The target is a bacterial ScaI family restriction endonuclease.

Target sequence: MLTSPYRGYQEHEWSAITRQLIEEFPLSSEVIISTVEAAWEDLYSSSFGDFRLQIGRDIFLPAQAIGVILERLIAVRLAHQNSGWRGSQTKPEKDIVCTFNERYSFEIKTSSSKNSFYGNRSTGYRSDNRLKSRTGYYLIINYKLPKEDDLERKIWKIRFGWIDDEDWIGQNKPTGQQASIGTKKAGLKLVTLKSSQ

Starting nanobody, numbered sequentially along the chain: EVQLQASGGGFVQPGGSLRLSCAASGSILSLDVVGWFRQAPGKEREFVSAIKINDSGISYYADSVKGRFTISRDNSKNTVYLQMNSLRAEDTATYYCAPLATSYSSGGYNYWGQGTQVTVSS

A model of the two together, with the target as the first chain:
């Protein structure tokens, strides 16, 4: 079980703790940003088949599909260039696994909105024995997707930080709705590494 | 791409000391985190220590080596060092250095290289 870095501290101390977490993380903000941006460019500069079809020119995918591709590209790029990181190999694992210390493994959350992001209520909403903890490091990527009538694309925001399981506010329904984080807690526990207008 | 080469291994008695070097083929500033790993015969490769190159030099240690091993860097020599003190028989392994994070993403694979042998024996 991962121990919260905020345990035993008051809310007014949390921003300082968050800054320390980012400083001690074994990937710098610059490496995180460059990896995300390179994966984003890979996605839109790649071509498919004899017709050289491209996402964002010929193929327009929904946000969930882009998020899955982006997540996988980030994982492969980290693993390709670095010995301490890999993508998930089993369902209980985080999206990015730190092989030398599980505490540094992190989840990736993506959204096609400018600011919103959502987590799982838990793997298909379970009220008891969880498959994996929602506590730990999170990489949050918000982006604008191209459409047939507007080909502009960009990354709005890249955020990184630690979110505890109890920070996720789920809807009180058995159908397993998405969970969210309160705006105040997100501002205290996440650092904006890069944003654009 | 920057390649890393470990050296400085040898034979040493229990309680002795040894300093390993991890030399980069180019500027080490292109690497964000460099790490040391070790592998004894018949065992899985395990993490030993790591250091951030470009920040304040924040260092990470496996519990089994804390207080005995010290990682450091000399960016002007493009080299990371692992000072190993109070060596024990269980520290016997081949030691490897590798990038754990890098700012460059153009093309190359991260490879372990040959490593350097450390043998701690009476």
């Amino acid at each position: 079980m991962l121990t919260s870095p905020y345990r035993g501290y008051q809310e007014h101390e949390w921003s300082a703790i968050t800054r320390q977490l980012i400083e001690e993380f074994p990937l710098s903000s610059e490496v995180i940003i460059s990896t995300v941006e390179a994966a984003w460019e890979d996605l839109y500069s790649s071509s498919f088949g004899d017709f050289r079809l491209q996402i964002g020119r010929d193929i327009f995918l929904p946000a969930q599909a882009i998020g899955v591709i982006l997540e996988r590209l980030i994982a492969v790029r980290l693993a390709h260039q670095n010995s301490g990181w890999r993508g998930s190999q089993t369902k209980p694992e985080k999206d990015i696994v730190c092989t030398f210390n599980e505490r540094y493994s992190f989840e990736i959350k993506t959204s096609s909105s400018k600011n919103s992001f959502y987590g799982n209520r838990s793997t298909g909403y379970r009220s008891d024995n969880r498959l994996k903890s929602r506590t730990g490091y999170y990489l949050i990527i918000n982006y604008k997707l191209p459409k047939e009538d507007d080909l502009e694309r960009k990354i709005w925001k890249i955020r990184f930080g630690w979110i505890d399981d109890e920070d996720w506010i789920g809807q009180n329904k058995p159908t397993g709705q998405q969970a969210s984080i309160g705006t105040k807690k997100a501002g205290l526990k996440l650092v904006t590494l890069k944003s654009s207008q | 791409e920057v390649q890393l080469q470990a050296s400085g291994g040898g034979f040493v008695q229990p309680g002795g000391s040894l300093r390993l070097s991890c030399a980069a083929s180019g500027s080490i500033l292109s690497l964000d985190v460099v790490g040391w790993f070790r592998q004894a015969p018949g065992k899985e490769r395990e993490f030993v220590s790591a250091i951030k190159i470009n920040d304040s030099g924040i260092s990470y240690y496996a519990d089994s080596v804390k207080g005995r091993f010290t990682i450091s860097r000399d960016n002007s020599k493009n080299t990371v060092y692992l000072q190993m003190n109070s060596l024990r028989a269980e520290d016997t392994a081949t030691y490897y250095c590798a990038p754990l994070a890098t700012s460059y993403s153009s093309g190359g694979y991260n490879y372990w290289g040959q490593g350097t042998q450390v043998t701690v024996s009476s």

All structures and binding outcomes here are computed predictions, not measurements.

## Mutant 1: position 58

Ile58Arg changes a CDR2 residue that rests against the target's Glu23. The mutant ranks far worse than the starting design, our baseline, and cannot be placed reliably on the target. Arginine might seem a natural partner for glutamate, but this spot may suit a compact nonpolar group better than a long, charged one.

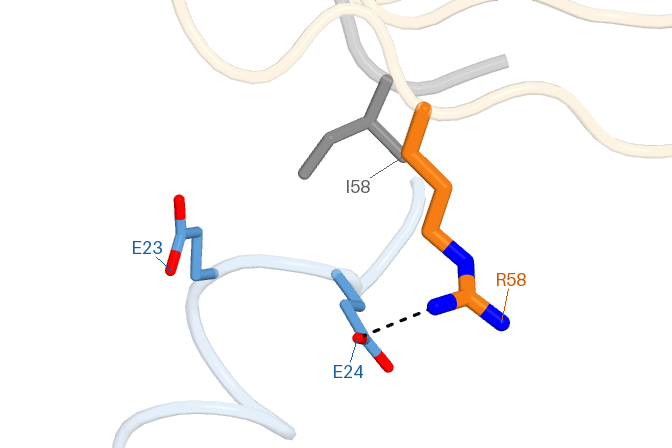
Ile58Arg beside target Glu23 and Glu24, with the old side chain gray, the new one orange and the target's residues blue. Here and below, any dashes link polar atoms that lie close in one sampled model; some don't hold up in repeat predictions, and the text doesn't count them.

## Mutant 2: positions 100 and 107

Leu100Ile/Gly107Glu alters CDR3. Leu100 contacts target Phe100 and hydrogen-bonds through its backbone to target Trp85, while Gly107 only grazes target Gln81. The pair is far inferior by the score. No dependable binding arrangement emerges, and we cannot tell from this mutant which replacement is responsible.

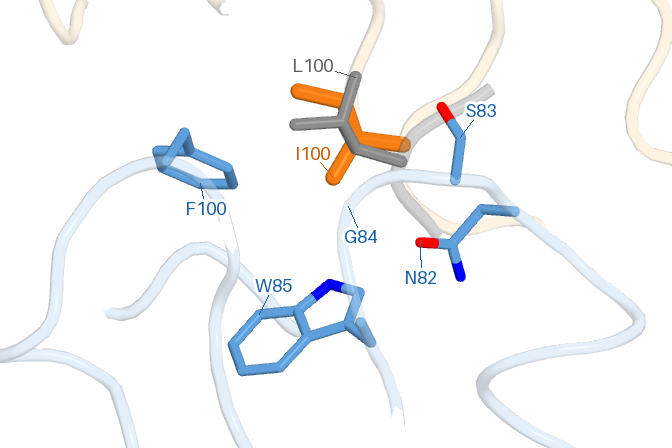
Leu100Ile near target Gly84, Trp85 and Phe100.

## Mutant 3: positions 100 and 102

Leu100Gln/Thr102Leu changes the same leucine along with a CDR3 threonine that lies against target Gln81 and makes a backbone hydrogen bond to target Asn82. This combination ranks far worse, and its placement is uncertain. A polar glutamine may suit the aromatic neighbors of position 100 poorly, but the two effects are not separated.

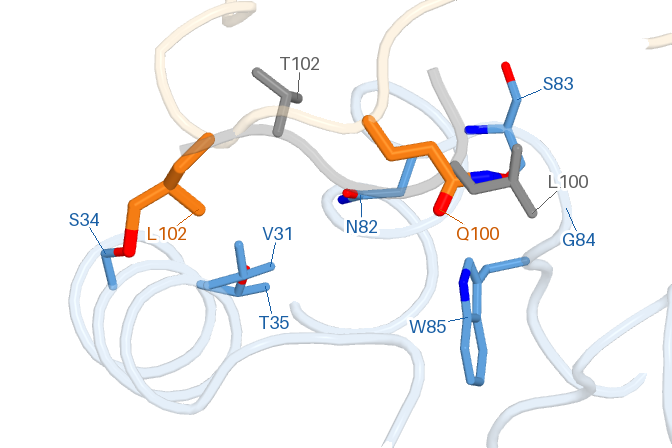
Leu100Gln/Thr102Leu with target Val31, Asn82 and Trp85.

## Mutant 4: position 108

Gly108Leu adds a side chain to a CDR3 residue whose backbone hydrogen-bonds to target His80. The ranking is about the same. Leucine only brushes His80 and Gln81, and the bond is lost, as is binder Asn110's contact with target Asn82. A new backbone bond from binder Ser105 to Gln81 may compensate.

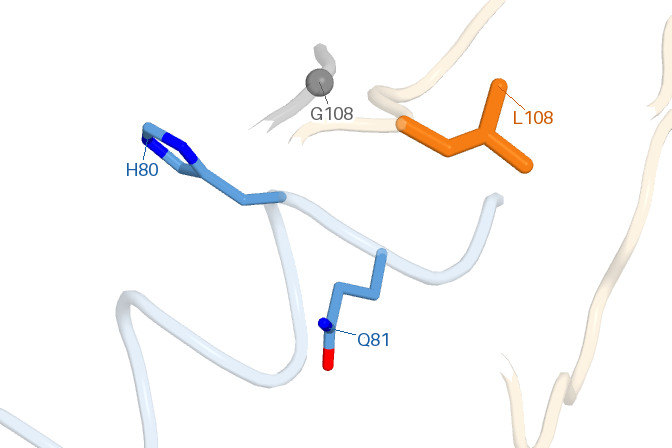
Gly108Leu beside target His80 and Gln81.

## Mutant 5: position 105

In Ser105His, the original CDR3 serine has only glancing contact with target Gln81. The score hardly moves. Histidine is just as peripheral, so its ring apparently finds nothing useful to do.

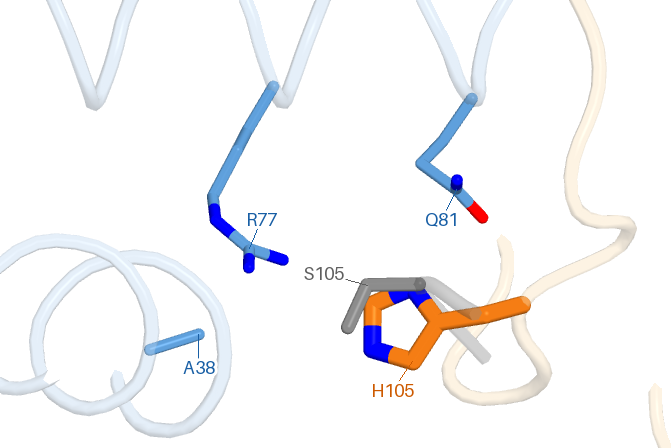
Ser105His with target Ala38, Arg77 and Gln81.

## Mutant 6: position 32

Asp32Ile replaces a CDR1 aspartate that hydrogen-bonds to both the backbone and the side chain of target Ser28. By the score it is far inferior, and no trustworthy complex is predicted. Isoleucine's side chain cannot accept hydrogen bonds, so the replacement probably removes a polar anchor.

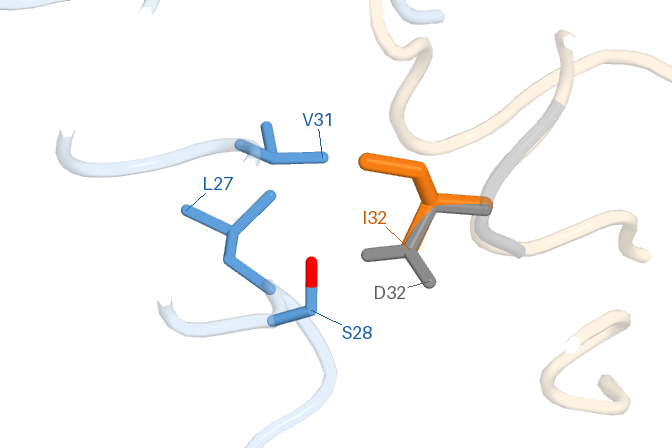
Asp32Ile, overlaid on the baseline's pose, with target Leu27, Ser28 and Val31.

## Mutant 7: position 102

Thr102Lys changes the threonine that contacts target Gln81 and bonds through its backbone to target Asn82. This mutant ranks better and becomes the baseline. Lysine keeps both interactions, while binder Asn110 loses contact with Asn82. The contacts alone do not explain the gain.

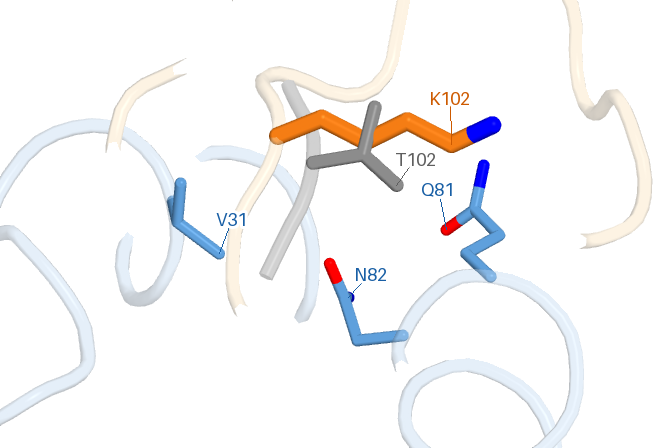
Thr102Lys near target Val31, Gln81 and Asn82.

## Mutant 8: position 101

Ala101Ile enlarges a CDR3 alanine that nestles against target Leu27 and Val31, with its backbone bonded to target Asn82. It ranks far worse than the Lys102 baseline and has no convincing position on the target. The surroundings are hydrophobic, but probably leave room for little more than a methyl group.

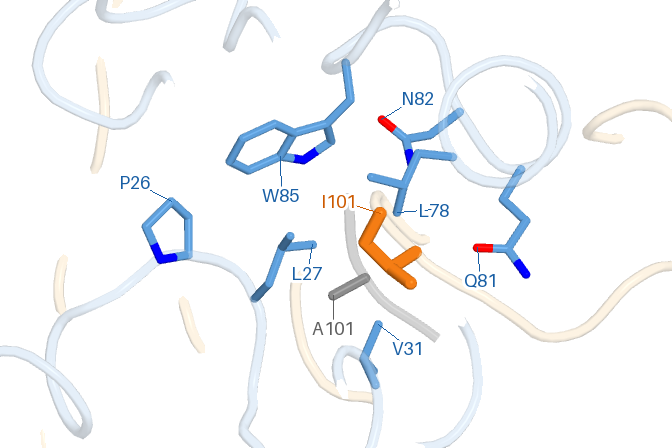
Ala101Ile among target Leu27, Val31, Asn82 and Trp85.

## Mutant 9: position 104

Tyr104Phe removes the hydroxyl from a CDR3 tyrosine touching target Ser34, Ala38, Arg77 and Gln81. The result is inferior by the score. Phenylalanine keeps only Ala38 and Arg77, and binder Asp32 now sits close to the like-charged target Glu30. That repulsion may contribute, so the loss need not mean that the hydroxyl itself is essential.

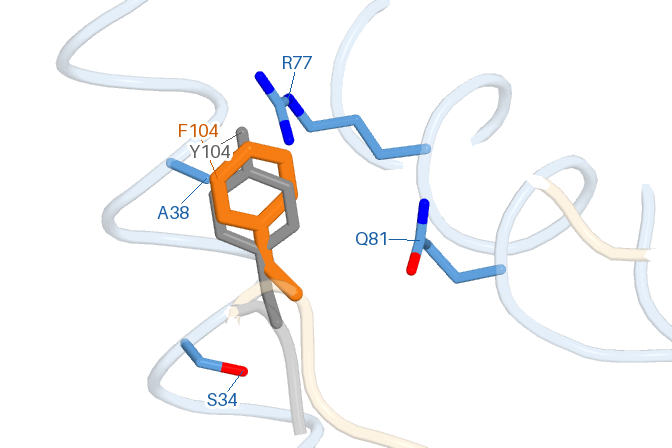
Tyr104Phe with target Ser34, Ala38, Arg77 and Gln81.

## Mutant 10: position 102

Lys102Leu puts a branched, nonpolar side chain where lysine lies along target Gln81. It ranks worse. The backbone bond to target Asn82 survives, but the Gln81 contact goes. Binder Ala101 also loses target Leu27, and binder Asn110 trades its hydrogen bond to target Ser83 for one to the backbone of target Ala79. Leucine seems to seat the loop less well.

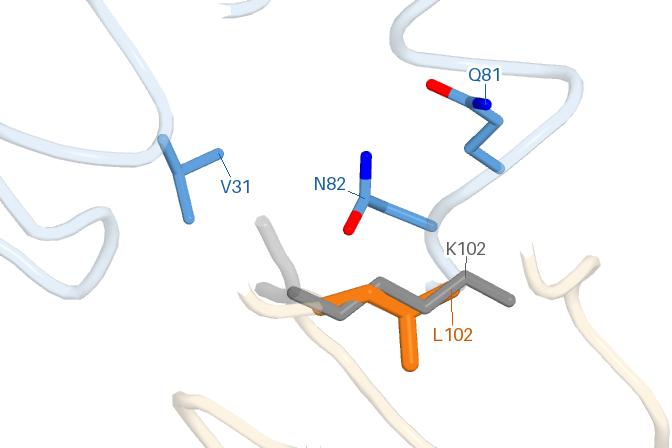
Lys102Leu near target Val31, Gln81 and Asn82.

## Mutant 11: position 103

Ser103Tyr replaces a CDR3 serine that scarcely reaches target Val31 and Ser34. The mutant is far superior by the score and is carried forward with Lys102. Tyrosine lies against Glu30 and Val31 on a target helix, and binder Asn110 regains target Asn82. The ring probably covers surface that serine was too small to use.

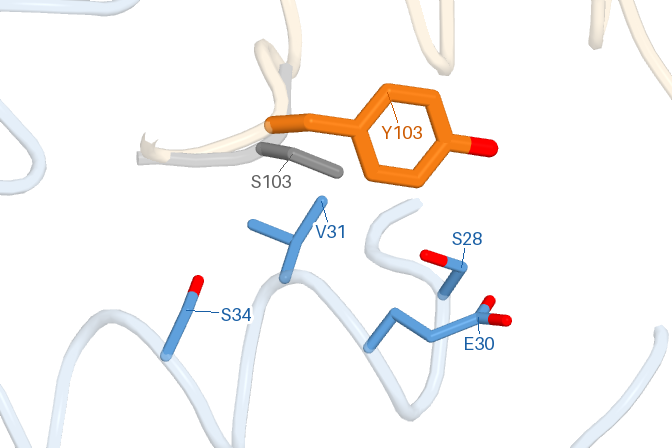
Ser103Tyr beside target Glu30, Val31 and Ser34.

## Mutant 12: position 104

Tyr104Thr shrinks the binder tyrosine, which now contacts target Ser34 and Ala38. The ranking is essentially unchanged. Threonine merely skims target Gln81, while binder Ser106 gains a backbone hydrogen bond to that glutamine. The ring appears dispensable in this baseline.

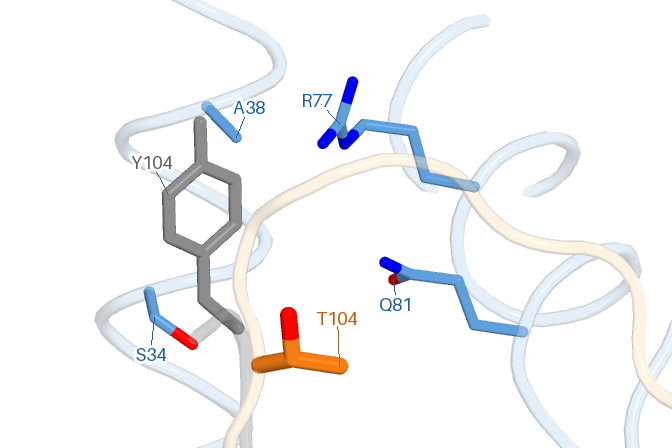
Tyr104Thr with target Ser34, Ala38, Arg77 and Gln81.

## Mutant 13: positions 100 and 109

Leu100Ile/Tyr109Arg changes the leucine beside target Phe100 and a CDR3 tyrosine resting on target His80. The pair ranks better, and both join the baseline.

Ile100 keeps the leucine's interactions and adds packing against target Trp85. Arg109 both touches and hydrogen-bonds to His80. Binder Lys102 and Ser105 gain hydrogen bonds to the backbone and side chain of target Gln81, respectively, while binder Tyr104 leaves target Ser34 and Ala38. Either replacement could account for the gain. Since Ile100 is tolerated here, suspicion in mutant 2 falls on Gly107Glu, although the backgrounds differ.

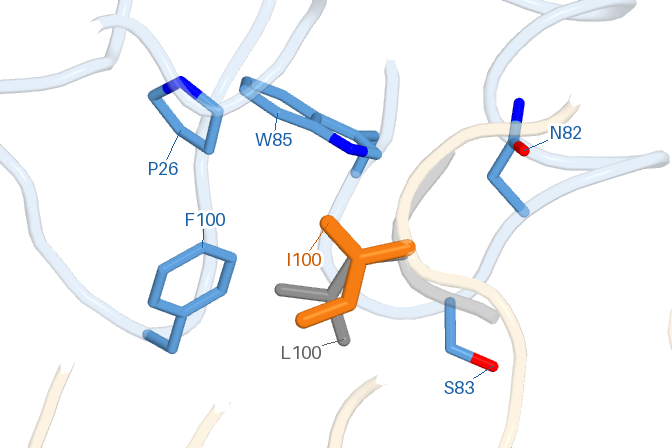
Leu100Ile near target Pro26, Trp85 and Phe100.

## Mutant 14: position 100

Ile100Phe places an aromatic ring where isoleucine meets target Trp85 and Phe100. The mutant ranks far worse. The ring keeps those partners and also reaches target Pro26 and Gly84. Despite some other new contacts, binder Val33 loses Pro26, binder Ala101 loses target Val31, and binder Lys102 loses its bond to target Gln81. The extra bulk probably displaces its neighbors: more contact at one residue need not make a better interface.

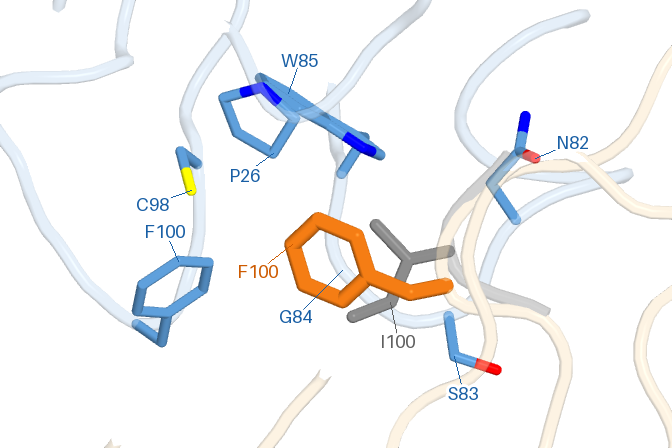
Ile100Phe among target Pro26, Gly84, Trp85 and Phe100.

## Mutant 15: position 101

Ala101Arg changes the alanine tucked against target Leu27 and Val31. It proves far inferior by the score, with no reliably modelled complex. Nonpolar isoleucine and charged arginine fare alike here, which points to size as the likely problem.

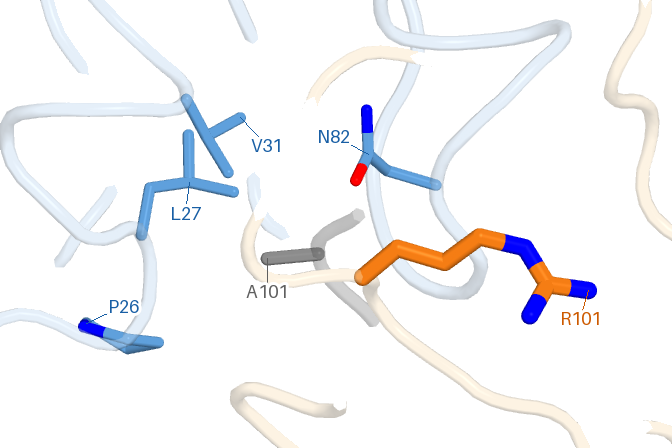
Ala101Arg beside target Pro26, Leu27, Val31 and Asn82.

## Mutant 16: position 99

Pro99Leu replaces a CDR3 proline that shares a backbone-to-backbone hydrogen bond with target Ser83. This ranks worse. Leucine preserves the bond, but those from binder Lys102 to target Gln81 and binder Arg109 to target His80 disappear. Proline's rigidity may help hold the rest of the loop in place.

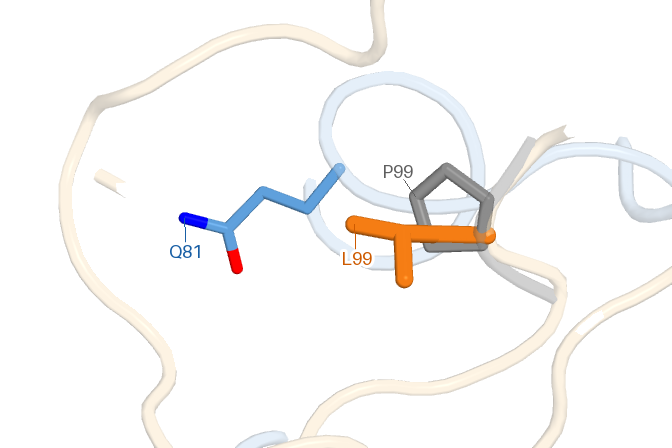
Pro99Leu with target Gln81.

## Mutant 17: position 104

Tyr104Asn alters the binder tyrosine, which by now has no stable contact with the target. The mutant ranks about level with the baseline. Asparagine grazes target Gln81, binder Ser105 switches from a side-chain to a backbone bond with that residue, and binder Gly107 adds a backbone bond to it. The loop seems to have comparable ways of engaging Gln81.

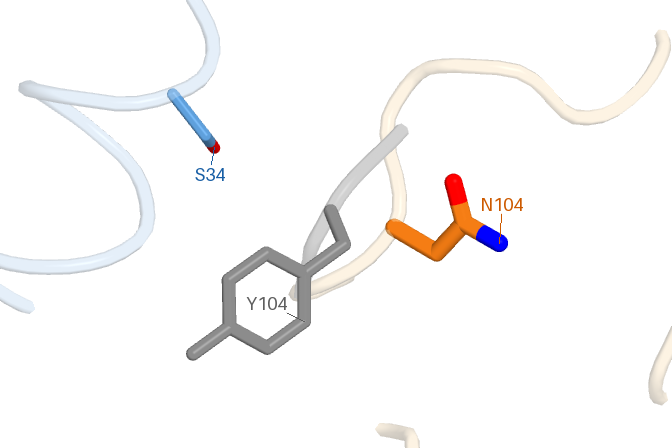
Tyr104Asn with target Ser34.

## Mutant 18: position 110

Asn110Ser shortens a CDR3 residue that bonds backbone to backbone with target His80 and through its side chain to target Ser83. By the score, little changes. Serine keeps the backbone bond and settles against target Gln81 and Asn82. This may offset the loss of the Ser83 bond and of the bonds from binder Lys102 to Gln81 and binder Arg109 to His80.

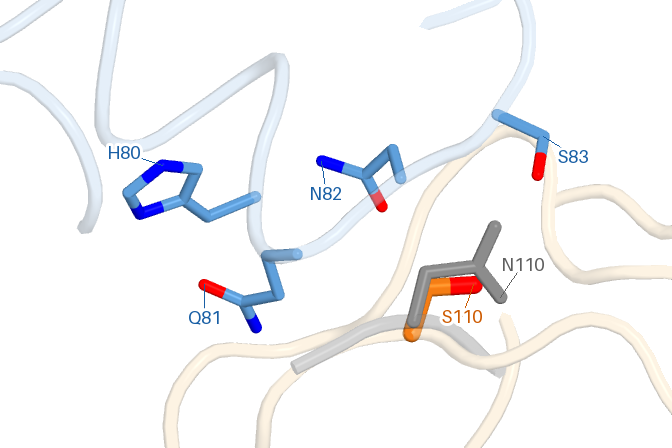
Asn110Ser with target His80, Gln81, Asn82 and Ser83.

## What the target wants

The best design is mutant 13, carrying Leu100Ile/Thr102Lys/Ser103Tyr/Tyr109Arg. It ranks far better than the start, and its interface is predicted with confidence.

Final sequence: EVQLQASGGGFVQPGGSLRLSCAASGSILSLDVVGWFRQAPGKEREFVSAIKINDSGISYYADSVKGRFTISRDNSKNTVYLQMNSLRAEDTATYYCAPIAKYYSSGGRNYWGQGTQVTVSS

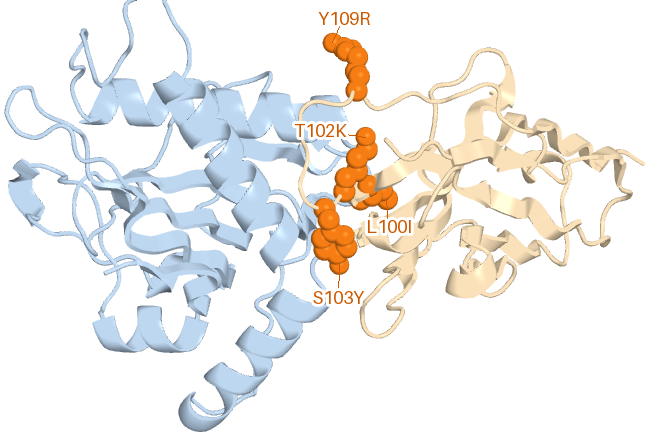
The final complex, with the target pale blue, the binder pale orange and the side chains that differ from the start as orange spheres.

The predictions favor a CDR3 that hydrogen-bonds along the target from His80 to Trp85, largely through its own backbone. On the binder, they prefer a rigid proline at 99, a medium aliphatic residue at 100, a small alanine at 101 and lysine over threonine or leucine at 102. Tyrosine at 103, covering target Glu30 and Val31, gives the clearest single gain. Arginine at 109 suits target His80, though its benefit is seen only together with Ile100.

Outside CDR3, the predictions favor keeping Asp32 bonded to target Ser28 and Ile58 against target Glu23 and Glu24. Binder Val33, Lys52 and Tyr60 also engage the target stretch from Glu23 to Pro26, and framework Phe37, Phe47 and Trp112 meet target Ser83 or Phe100, but none of these was varied.

Binder positions 105, 108 and 110 tolerate the replacements tried, and 104 accepts small polar residues in the later baselines, though phenylalanine ranked worse earlier. The predictions argue most strongly against bulk at 101, phenylalanine at 100, arginine at 58 and a nonpolar replacement for Asp32.